# Shaping a nanobody against a DtxR-type helical surface

The site on this HTH dtxR-type domain-containing protein posed a problem of mixed chemistry. Its helices set leucine, valine and methionine among glutamates and arginines, so a binder had to cover greasy surface without stranding charges away from water or a partner.

Target sequence: MADAQKPLTPSAIKYLLTLLELCQKDAGARCMDIAEQLRVTKPSVHSMIENLCAAGLAEKKKYGTVFLTPEGRMQAERYAVCCSLLRGRMQQTLGLNEEDARSAACAVLAQLPDAVPQMMERLSRGY

Starting nanobody (VHH): QVKLQQSGGGLVQPGGSLRLSCAASESLPNYIAMGWYRQAPGNQRELVATIWNSGKAYYADSVKGRFTISRDNAKNTVYLQMNNLEPGDTAVYYCNLYRMKKDFEIESYWGQGTQVTVSS

Predicted starting complex, target first:
């Protein structure tokens, strides 16, 4: 009954993490800043932001700034911690460069969103 | 540097209550989450509860309904109220804090641990 959300893509997770970083101290993010940080085109940013808004994870406010909704911020915070820990293990264990490790971590989290608490638990146990 | 100062543990009988506290020595910009983990002898560390900067909380199934995590932002302190304690809650409890650095890096800080013992 409550199928309110589609699974997030790895790209969507990257956008949530970018918004979390740019929206620190509750300031909004401009699409131009998002495009610069992710090194993607402005049309790509607009398209993804529309998707995130439709999913209830982001909203546009005055002057074109983008904010995370309360649900979007909670999701971004969960992914940020888990993605960073997983990325570190992938770099350390698999020798991936930072960009590839981040992309791989986001892909894993996109595939296994319900495993985030277990991943936090296990990844918090240093090596 | 930032230190996490823990307090509030001890010995209690089954059914009792304890409140753990964990204070950060200074405010940390870009704070994401604080939480509690625990480790009993012979076991691996497990996640107990997390409070996100957004205000949302997560609880492990084993403590849901009995434990409550809360945060006082003015004091940079997180609390774990533990009610209806059971012998299986006996463990060293560790608080931690995650903050975001640039480029999606996360720093973690850990307290020194507080013993909680529930025995009849």
């Amino acid at each position: 009954m409550a199928d309110a959300q589609k699974p997030l893509t790895p790209s969507a997770i990257k956008y949530l993490l970018t918004l979390l970083e740019l929206c620190q101290k509750d300031a909004g993010a401009r699409c131009m800043d998002i495009a610069e940080q992710l090194r993607v085109t402005k049309p790509s940013v607009h398209s993804m932001i529309e998707n995130l808004c439709a999913a209830g994870l982001a909203e546009k406010k005055k002057y074109g700034t983008v904010f995370l909704t309360p649900e979007g911020r909670m999701q971004a915070e969960r992914y940020a911690v888990c993605c960073s820990l997983l990325r570190g293990r992938m770099q350390q264990t698999l020798g991936l460069n930072e960009e590839d490790a981040r992309s791989a971590a986001c892909a894993v989290l996109a595939q296994l969103p319900d495993a985030v608490p277990q991943m936090m638990e296990r990844l918090s146990r240093g090596y | 540097q930032v230190k996490l100062q823990q307090s509030g543990g001890g010995l209690v009988q089954p059914g009792g209550s304890l409140r753990l506290s964990c204070a950060a020595s200074e405010s940390l910009p870009n704070y994401i989450a604080m939480g509690w983990y625990r480790q009993a002898p012979g076991n691996q560390r497990e996640l107990v509860a997390t409070i996100w900067n957004s205000g949302k909380a997560y609880y492990a199934d084993s403590v849901k309904g009995r434990f409550t995590i809360s945060r006082d932002n003015a004091k940079n302190t997180v609390y774990l109220q533990m009610n209806n304690l059971e012998p299986g809650d006996t463990a060293v409890y560790y608080c931690n804090l995650y903050r975001m650095k640039k480029d999606f890096e996360i720093e973690s800080y850990w307290g020194q641990g507080t013993q909680v013992t529930v025995s009849s």

All structures and effects described here came from computational prediction, not from measurement. Residues are numbered sequentially along each chain, not by an antibody scheme. Each step mutated the running best and was compared with it.

## Step 1. Serine 54 to tyrosine

Binder Ser54, in CDR2, lay against target Arg73 and hydrogen-bonded to target Glu77 through both side chain and backbone. The predicted consequence of tyrosine was greatly weakened binding, and the mutation was dropped.

The variant could not be placed reliably on the target. Probably the ring was too bulky for the site and could not reproduce serine's short-reach hydrogen bond.

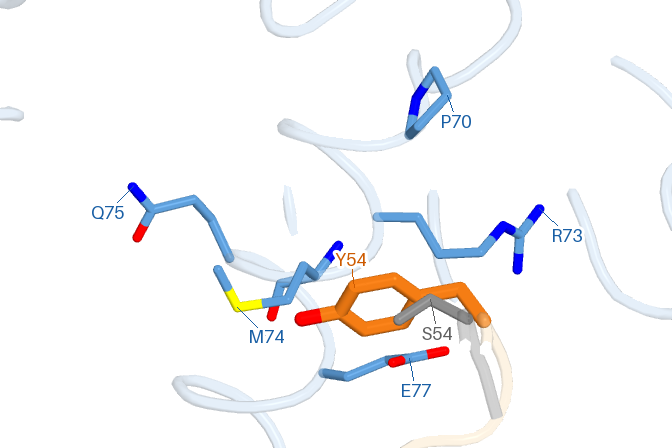
Serine 54 to tyrosine, overlaid on the earlier pose, with the old side chain gray, the new one orange and target residues, including Arg73, Met74 and Glu77, blue. The close-ups each come from a single predicted structure, whose polar contacts are dashed; only those that persist from model to model count as bonds in the text.

## Step 2. Tyrosine 58 to phenylalanine, tyrosine 98 to phenylalanine, isoleucine 106 to tyrosine

Binder Tyr58 in CDR2 touched target Pro117. In CDR3, Tyr98 touched target Val81, while Ile106 met target Ala80 and Ser84. The set was predicted to be strongly affinity-reducing and was discarded.

No dependable complex emerged. Crowding at position 106 or loss of the tyrosine hydroxyls could have been responsible, but the effects could not be separated.

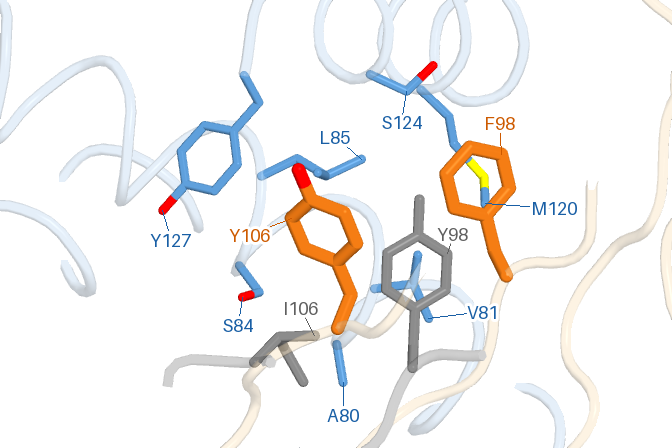
Isoleucine 106 to tyrosine and tyrosine 98 to phenylalanine, near target Ala80, Val81, Ser84 and Leu85.

## Step 3. Tryptophan 52 to phenylalanine, lysine 56 to aspartate, methionine 100 to tyrosine

In CDR2, Trp52 covered target Glu77, Arg78, Val81 and Met120, while Lys56 touched target Met74 and formed a salt bridge with target Glu71. Met100 in CDR3 touched target Leu20. With these mutations applied, binding was predicted to go up sharply, and the variant became the running best.

Phe52 kept the tryptophan's partners except Val81. Asp56 stayed against target Met74 but now paired with target Arg78, and Tyr100 reached target Ala80 as well as Leu20. The new charge pair and a better fit of the rings may have contributed, though this step isolated neither.

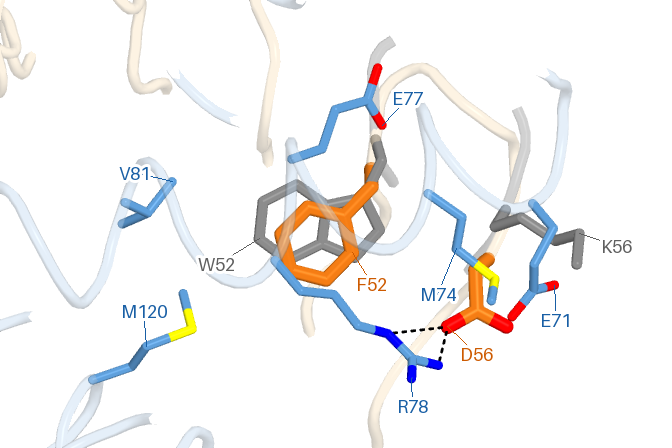
Tryptophan 52 to phenylalanine and lysine 56 to aspartate, with target Glu71, Met74, Glu77, Arg78, Val81 and Met120.

## Step 4. Tyrosine 31 to alanine

Binder Tyr31, in CDR1, had no persistent contact with the target. Alanine seemed to leave predicted affinity much lower and was not kept.

Ala31 made no lasting contact either, but binder Gln44 and Arg45 lost their hold on target Arg125. Local contacts did not explain the result; the ring may have supported the loop's shape.

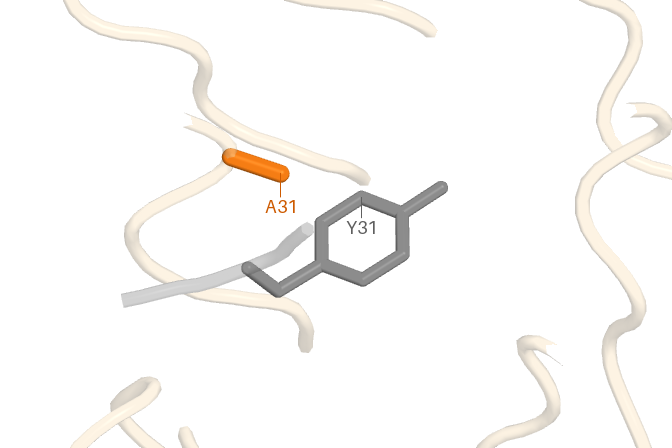
Tyrosine 31 to alanine, with no target residue near enough to draw.

## Step 5. Threonine 50 to valine

Binder Thr50, in CDR2, only grazed target Met120. The computed binding outlook for valine was strongly negative, so threonine stayed.

Val50 grazed the same methionine, while backbone hydrogen bonds from binder Leu47 to target Glu121 and binder Asn53 to target Glu77 disappeared. Since valine is nearly threonine's size, the hydroxyl may have helped organize this face of the binder.

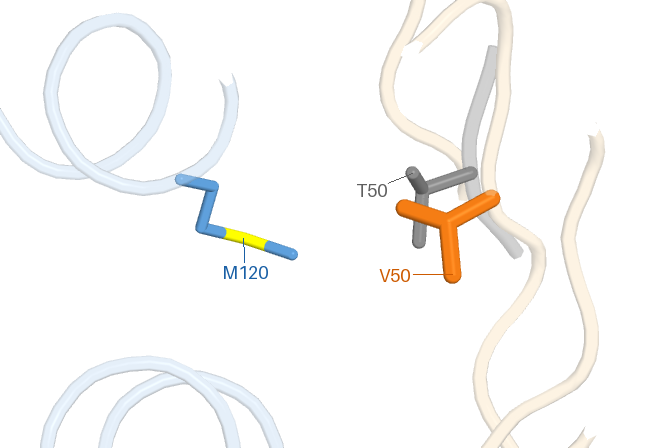
Threonine 50 to valine, beside target Met120.

## Step 6. Serine 54 to alanine

In the running best, Ser54 rested on target Met74 and still hydrogen-bonded to target Glu77. Alanine was expected to lower affinity and was set aside.

Ala54 retained the packing and the backbone bond but lacked the side-chain bond. Together with step 1, this suggested that the position suited a residue both small and able to donate a hydrogen bond to the carboxylate.

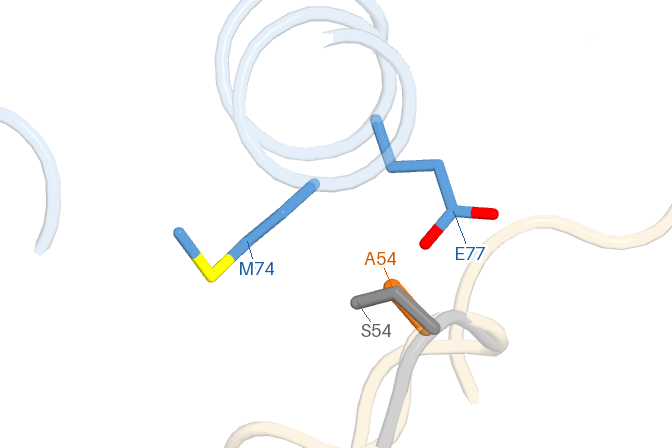
Serine 54 to alanine, with target Met74 and Glu77.

## Step 7. Asparagine 30 to glycine

Binder Asn30, in CDR1, had touched target Gln24 at the start but had no stable partner in the running best. The modelled consequence of glycine was weakened binding, and asparagine was retained.

Gly30 brushed target Gln24, and binder Gln44 and Arg45 again lost target Arg125. Added loop flexibility was a possible cause, although the contacts at position 30 offered no clear explanation.

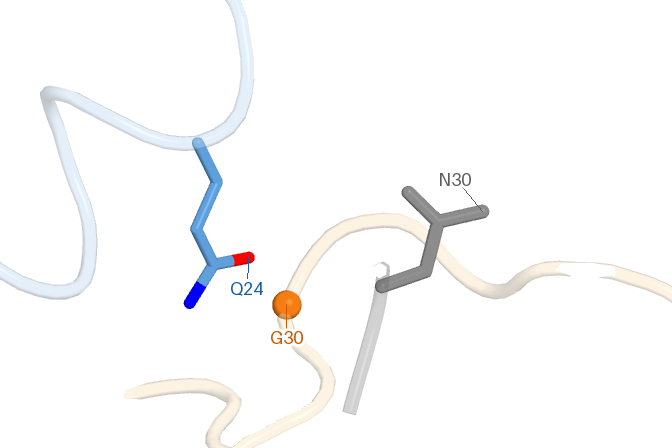
Asparagine 30 to glycine near target Gln24, with the old binder overlaid on the new pose.

## Step 8. Isoleucine 32 to valine

Binder Ile32, in CDR1, sat against target Glu77 and Val81. Valine was predicted to be affinity-enhancing and entered the running best.

Val32 kept the Glu77 contact, and binder Tyr100 gained packing and a hydrogen bond with target Glu21. Trimming one carbon may have let the neighbouring CDR3 settle more favorably.

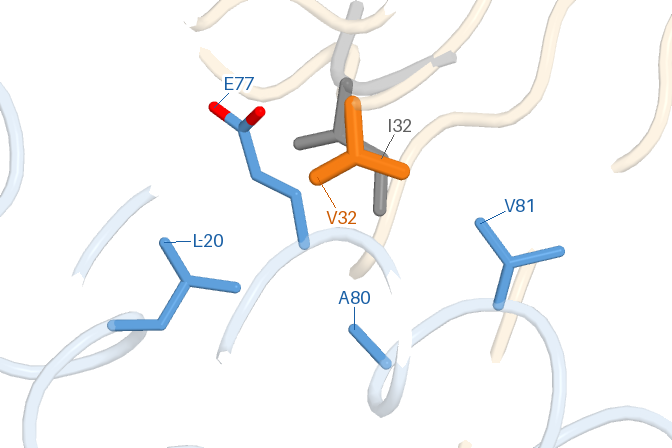
Isoleucine 32 to valine, among target Leu20, Glu77, Ala80 and Val81.

## Step 9. Tyrosine 58 to isoleucine

Binder Tyr58 leaned on target Pro117. With isoleucine in its place, binding was predicted to go up, and the mutation was carried forward.

Ile58 touched target Arg78 as well as Pro117. The salt bridge from binder Asp56 to Arg78, first seen in step 3, was re-established. The branched side chain plausibly braced the arginine's hydrocarbon stem and so steadied the charge pair.

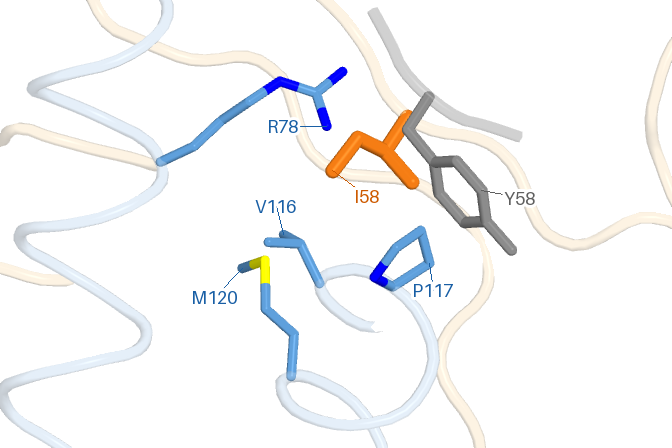
Tyrosine 58 to isoleucine, with target Arg78, Val116, Pro117 and Met120.

## Step 10. Aspartate 56 to asparagine

Binder Asp56 touched target Met74 and paired with target Arg78. Asparagine appeared to leave computed affinity far lower and was rejected.

Asn56 still met Met74, but the salt bridge vanished, as did the contact between binder Ile58 and Arg78. Because the amide has almost the acid's shape, the negative charge was very likely what mattered.

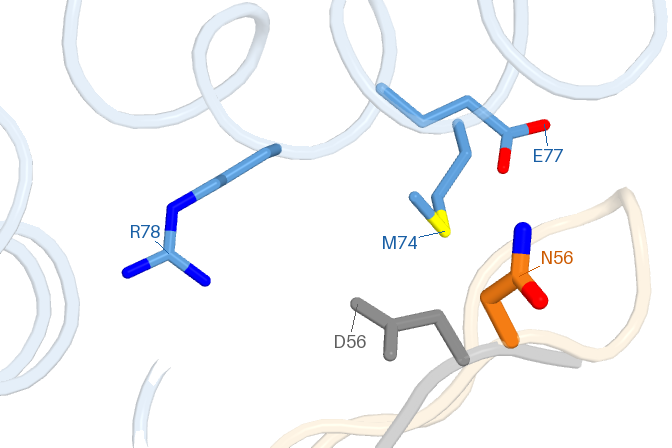
Aspartate 56 to asparagine, with target Met74, Glu77 and Arg78.

## Step 11. Aspartate 103 to asparagine

Binder Asp103, in CDR3, made a backbone hydrogen bond to target Glu21, which brought like charges close together. The predicted binding outlook for asparagine was neutral, and the running best kept aspartate.

Asn103 preserved the backbone bond and removed the repulsion. That repulsion had presumably cost little, perhaps because water screened it.

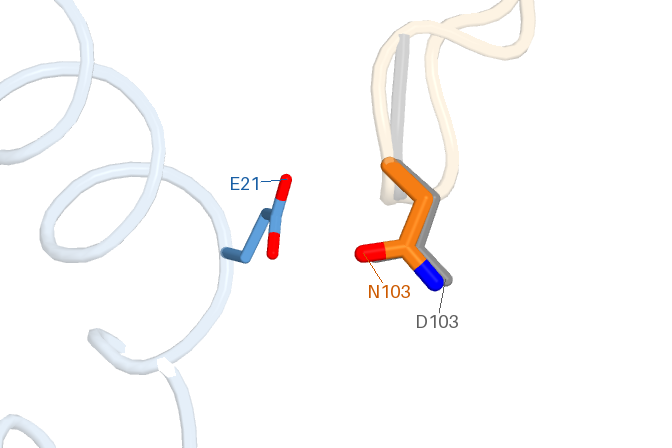
Aspartate 103 to asparagine, beside target Glu21.

## Step 12. Phenylalanine 104 to glycine

Binder Phe104, in CDR3, nestled among target Leu17, Cys83, Arg87, Arg102 and Cys106, with backbone hydrogen bonds to target Ser84 and Arg87. Glycine was expected to lower affinity greatly and was not adopted.

Gly104 kept the backbone bonds but none of the ring's packing. Filling this pocket of nonpolar side chains and arginine stems therefore seemed to be a major contribution.

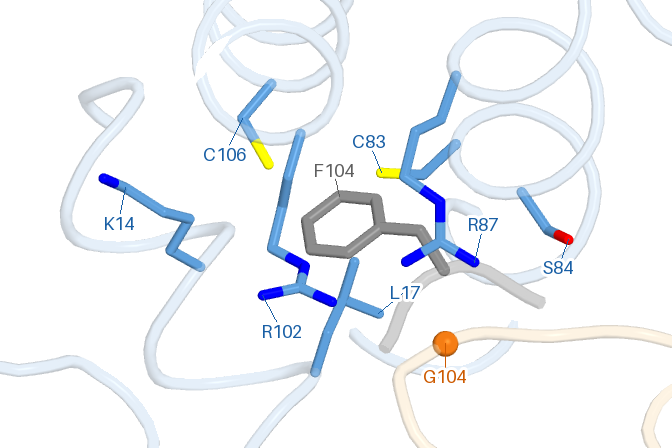
Phenylalanine 104 to glycine, with target Leu17, Cys83, Ser84, Arg87, Arg102 and Cys106.

## Step 13. Tyrosine 98 to lysine

Binder Tyr98 lay across target Val81 and Leu85. The predicted consequence of lysine was much weaker binding, so tyrosine remained.

Lys98 reached Val81 but not Leu85, and binder Tyr37 lost its contact with target Ser124. A flexible, charged chain was probably a poor substitute for a ring over this hydrophobic patch.

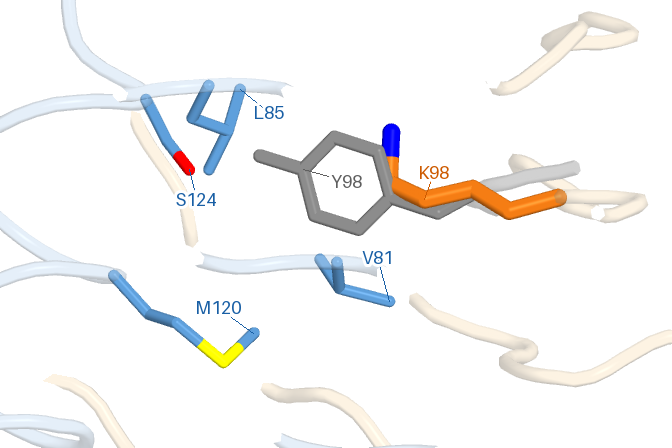
Tyrosine 98 to lysine, with target Val81, Leu85, Met120 and Ser124.

## Step 14. Phenylalanine 52 to tyrosine, isoleucine 58 to tyrosine, phenylalanine 104 to glycine

Binder Phe52 touched target Glu77, Arg78 and Met120, binder Ile58 spanned target Arg78 and Pro117, and binder Phe104 filled its pocket. The combination was modelled as strongly affinity-reducing and was dropped.

Tyr52 lost Met120, Tyr58 lost Arg78, and Gly104 merely skimmed target Glu21. Steps 9 and 12 had already disfavored Tyr58 and Gly104, so the effect of Tyr52 itself remained unknown.

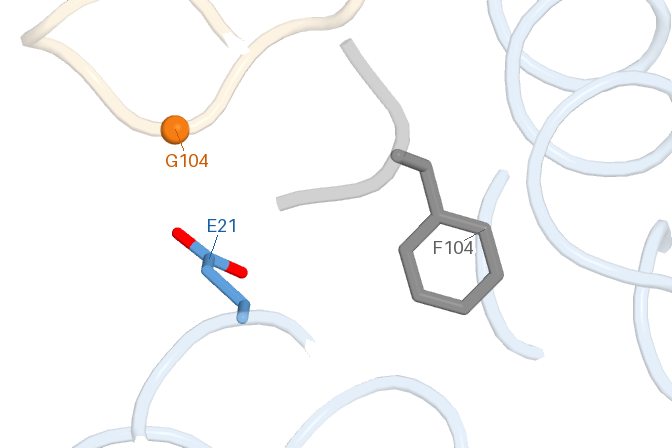
Phenylalanine 104 to glycine near target Glu21, with the old binder overlaid on the new pose.

## Step 15. Asparagine 53 to glycine, alanine 57 to leucine, glutamate 105 to phenylalanine

These binder residues made only glancing contacts: Asn53 and Ala57 in CDR2 with target Glu77 and Arg78 respectively, and Glu105 in CDR3 with target Ser84 and Arg87. With the mutations applied, binding was predicted to go down steeply, and none was kept.

Gly53 and Leu57 stayed peripheral. Phe105 settled against target Arg87, while binder Phe104 lost its packing with target Cys83 and Arg87. The new ring may have displaced its neighbour, though the CDR2 mutations could also have done harm.

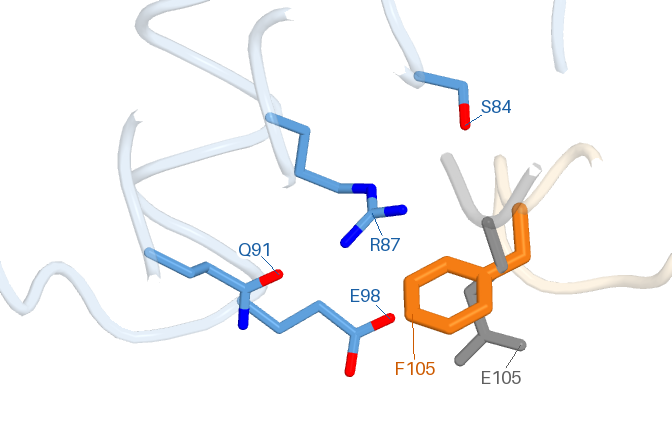
Glutamate 105 to phenylalanine, with target Ser84, Arg87, Gln91 and Glu98.

## Step 16. Valine 32 to aspartate, tyrosine 100 to isoleucine, aspartate 103 to threonine

Binder Val32 now touched target Glu77 and Val81. Binder Tyr100 and the backbone of Asp103 hydrogen-bonded to target Glu21, and Tyr100 also covered target Ala80. The mutations seemed to leave predicted affinity lower and were not retained.

Asp32 scarcely reached Val81. Ile100 lay on target Ala80, Val81 and Ser84, while Thr103 turned to target Arg87 and Glu98. Losing the Glu21 bonds or placing an acid near target Glu77 could each have explained the decline.

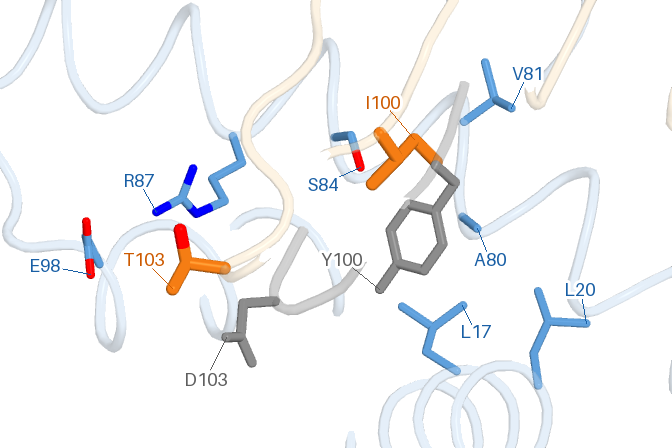
Tyrosine 100 to isoleucine and aspartate 103 to threonine, with target Ala80, Val81, Ser84, Arg87 and Glu98.

## The resulting design

The overall best was the design from step 9, predicted to bind far better than the start and modelled with a confident interface. It carried isoleucine 32 to valine, tryptophan 52 to phenylalanine, lysine 56 to aspartate, tyrosine 58 to isoleucine and methionine 100 to tyrosine.

Final sequence: QVKLQQSGGGLVQPGGSLRLSCAASESLPNYVAMGWYRQAPGNQRELVATIFNSGDAIYADSVKGRFTISRDNAKNTVYLQMNNLEPGDTAVYYCNLYRYKKDFEIESYWGQGTQVTVSS

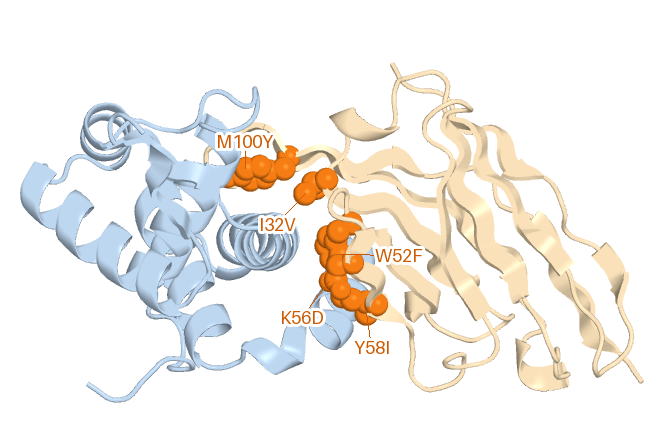
The final complex, with the target pale blue, the binder pale orange and side chains that differ from the start as orange spheres.

## What this target wants from a binder

In CDR2, the predictions favored an acid at position 56 facing target Arg78, a branched hydrophobic residue at 58 beside it, and a small hydrogen-bond donor at 54 for target Glu77. In CDR3, they favored aromatic rings at 104, in the pocket around target Leu17 and Cys83, and at 98, over target Val81 and Leu85. Valine was preferred to isoleucine at binder position 32. Binder Phe52 and Tyr100 fitted well but were never tested singly, and position 103 accepted either acid or amide.

The predictions disfavored bulk at binder position 54, a neutral amide at 56, lysine at 98 and an emptied pocket at 104. They also favored leaving binder Asn30, Tyr31 and Thr50 alone despite their sparse direct contacts, since mutations there came with lost framework contacts to target Glu121 or Arg125.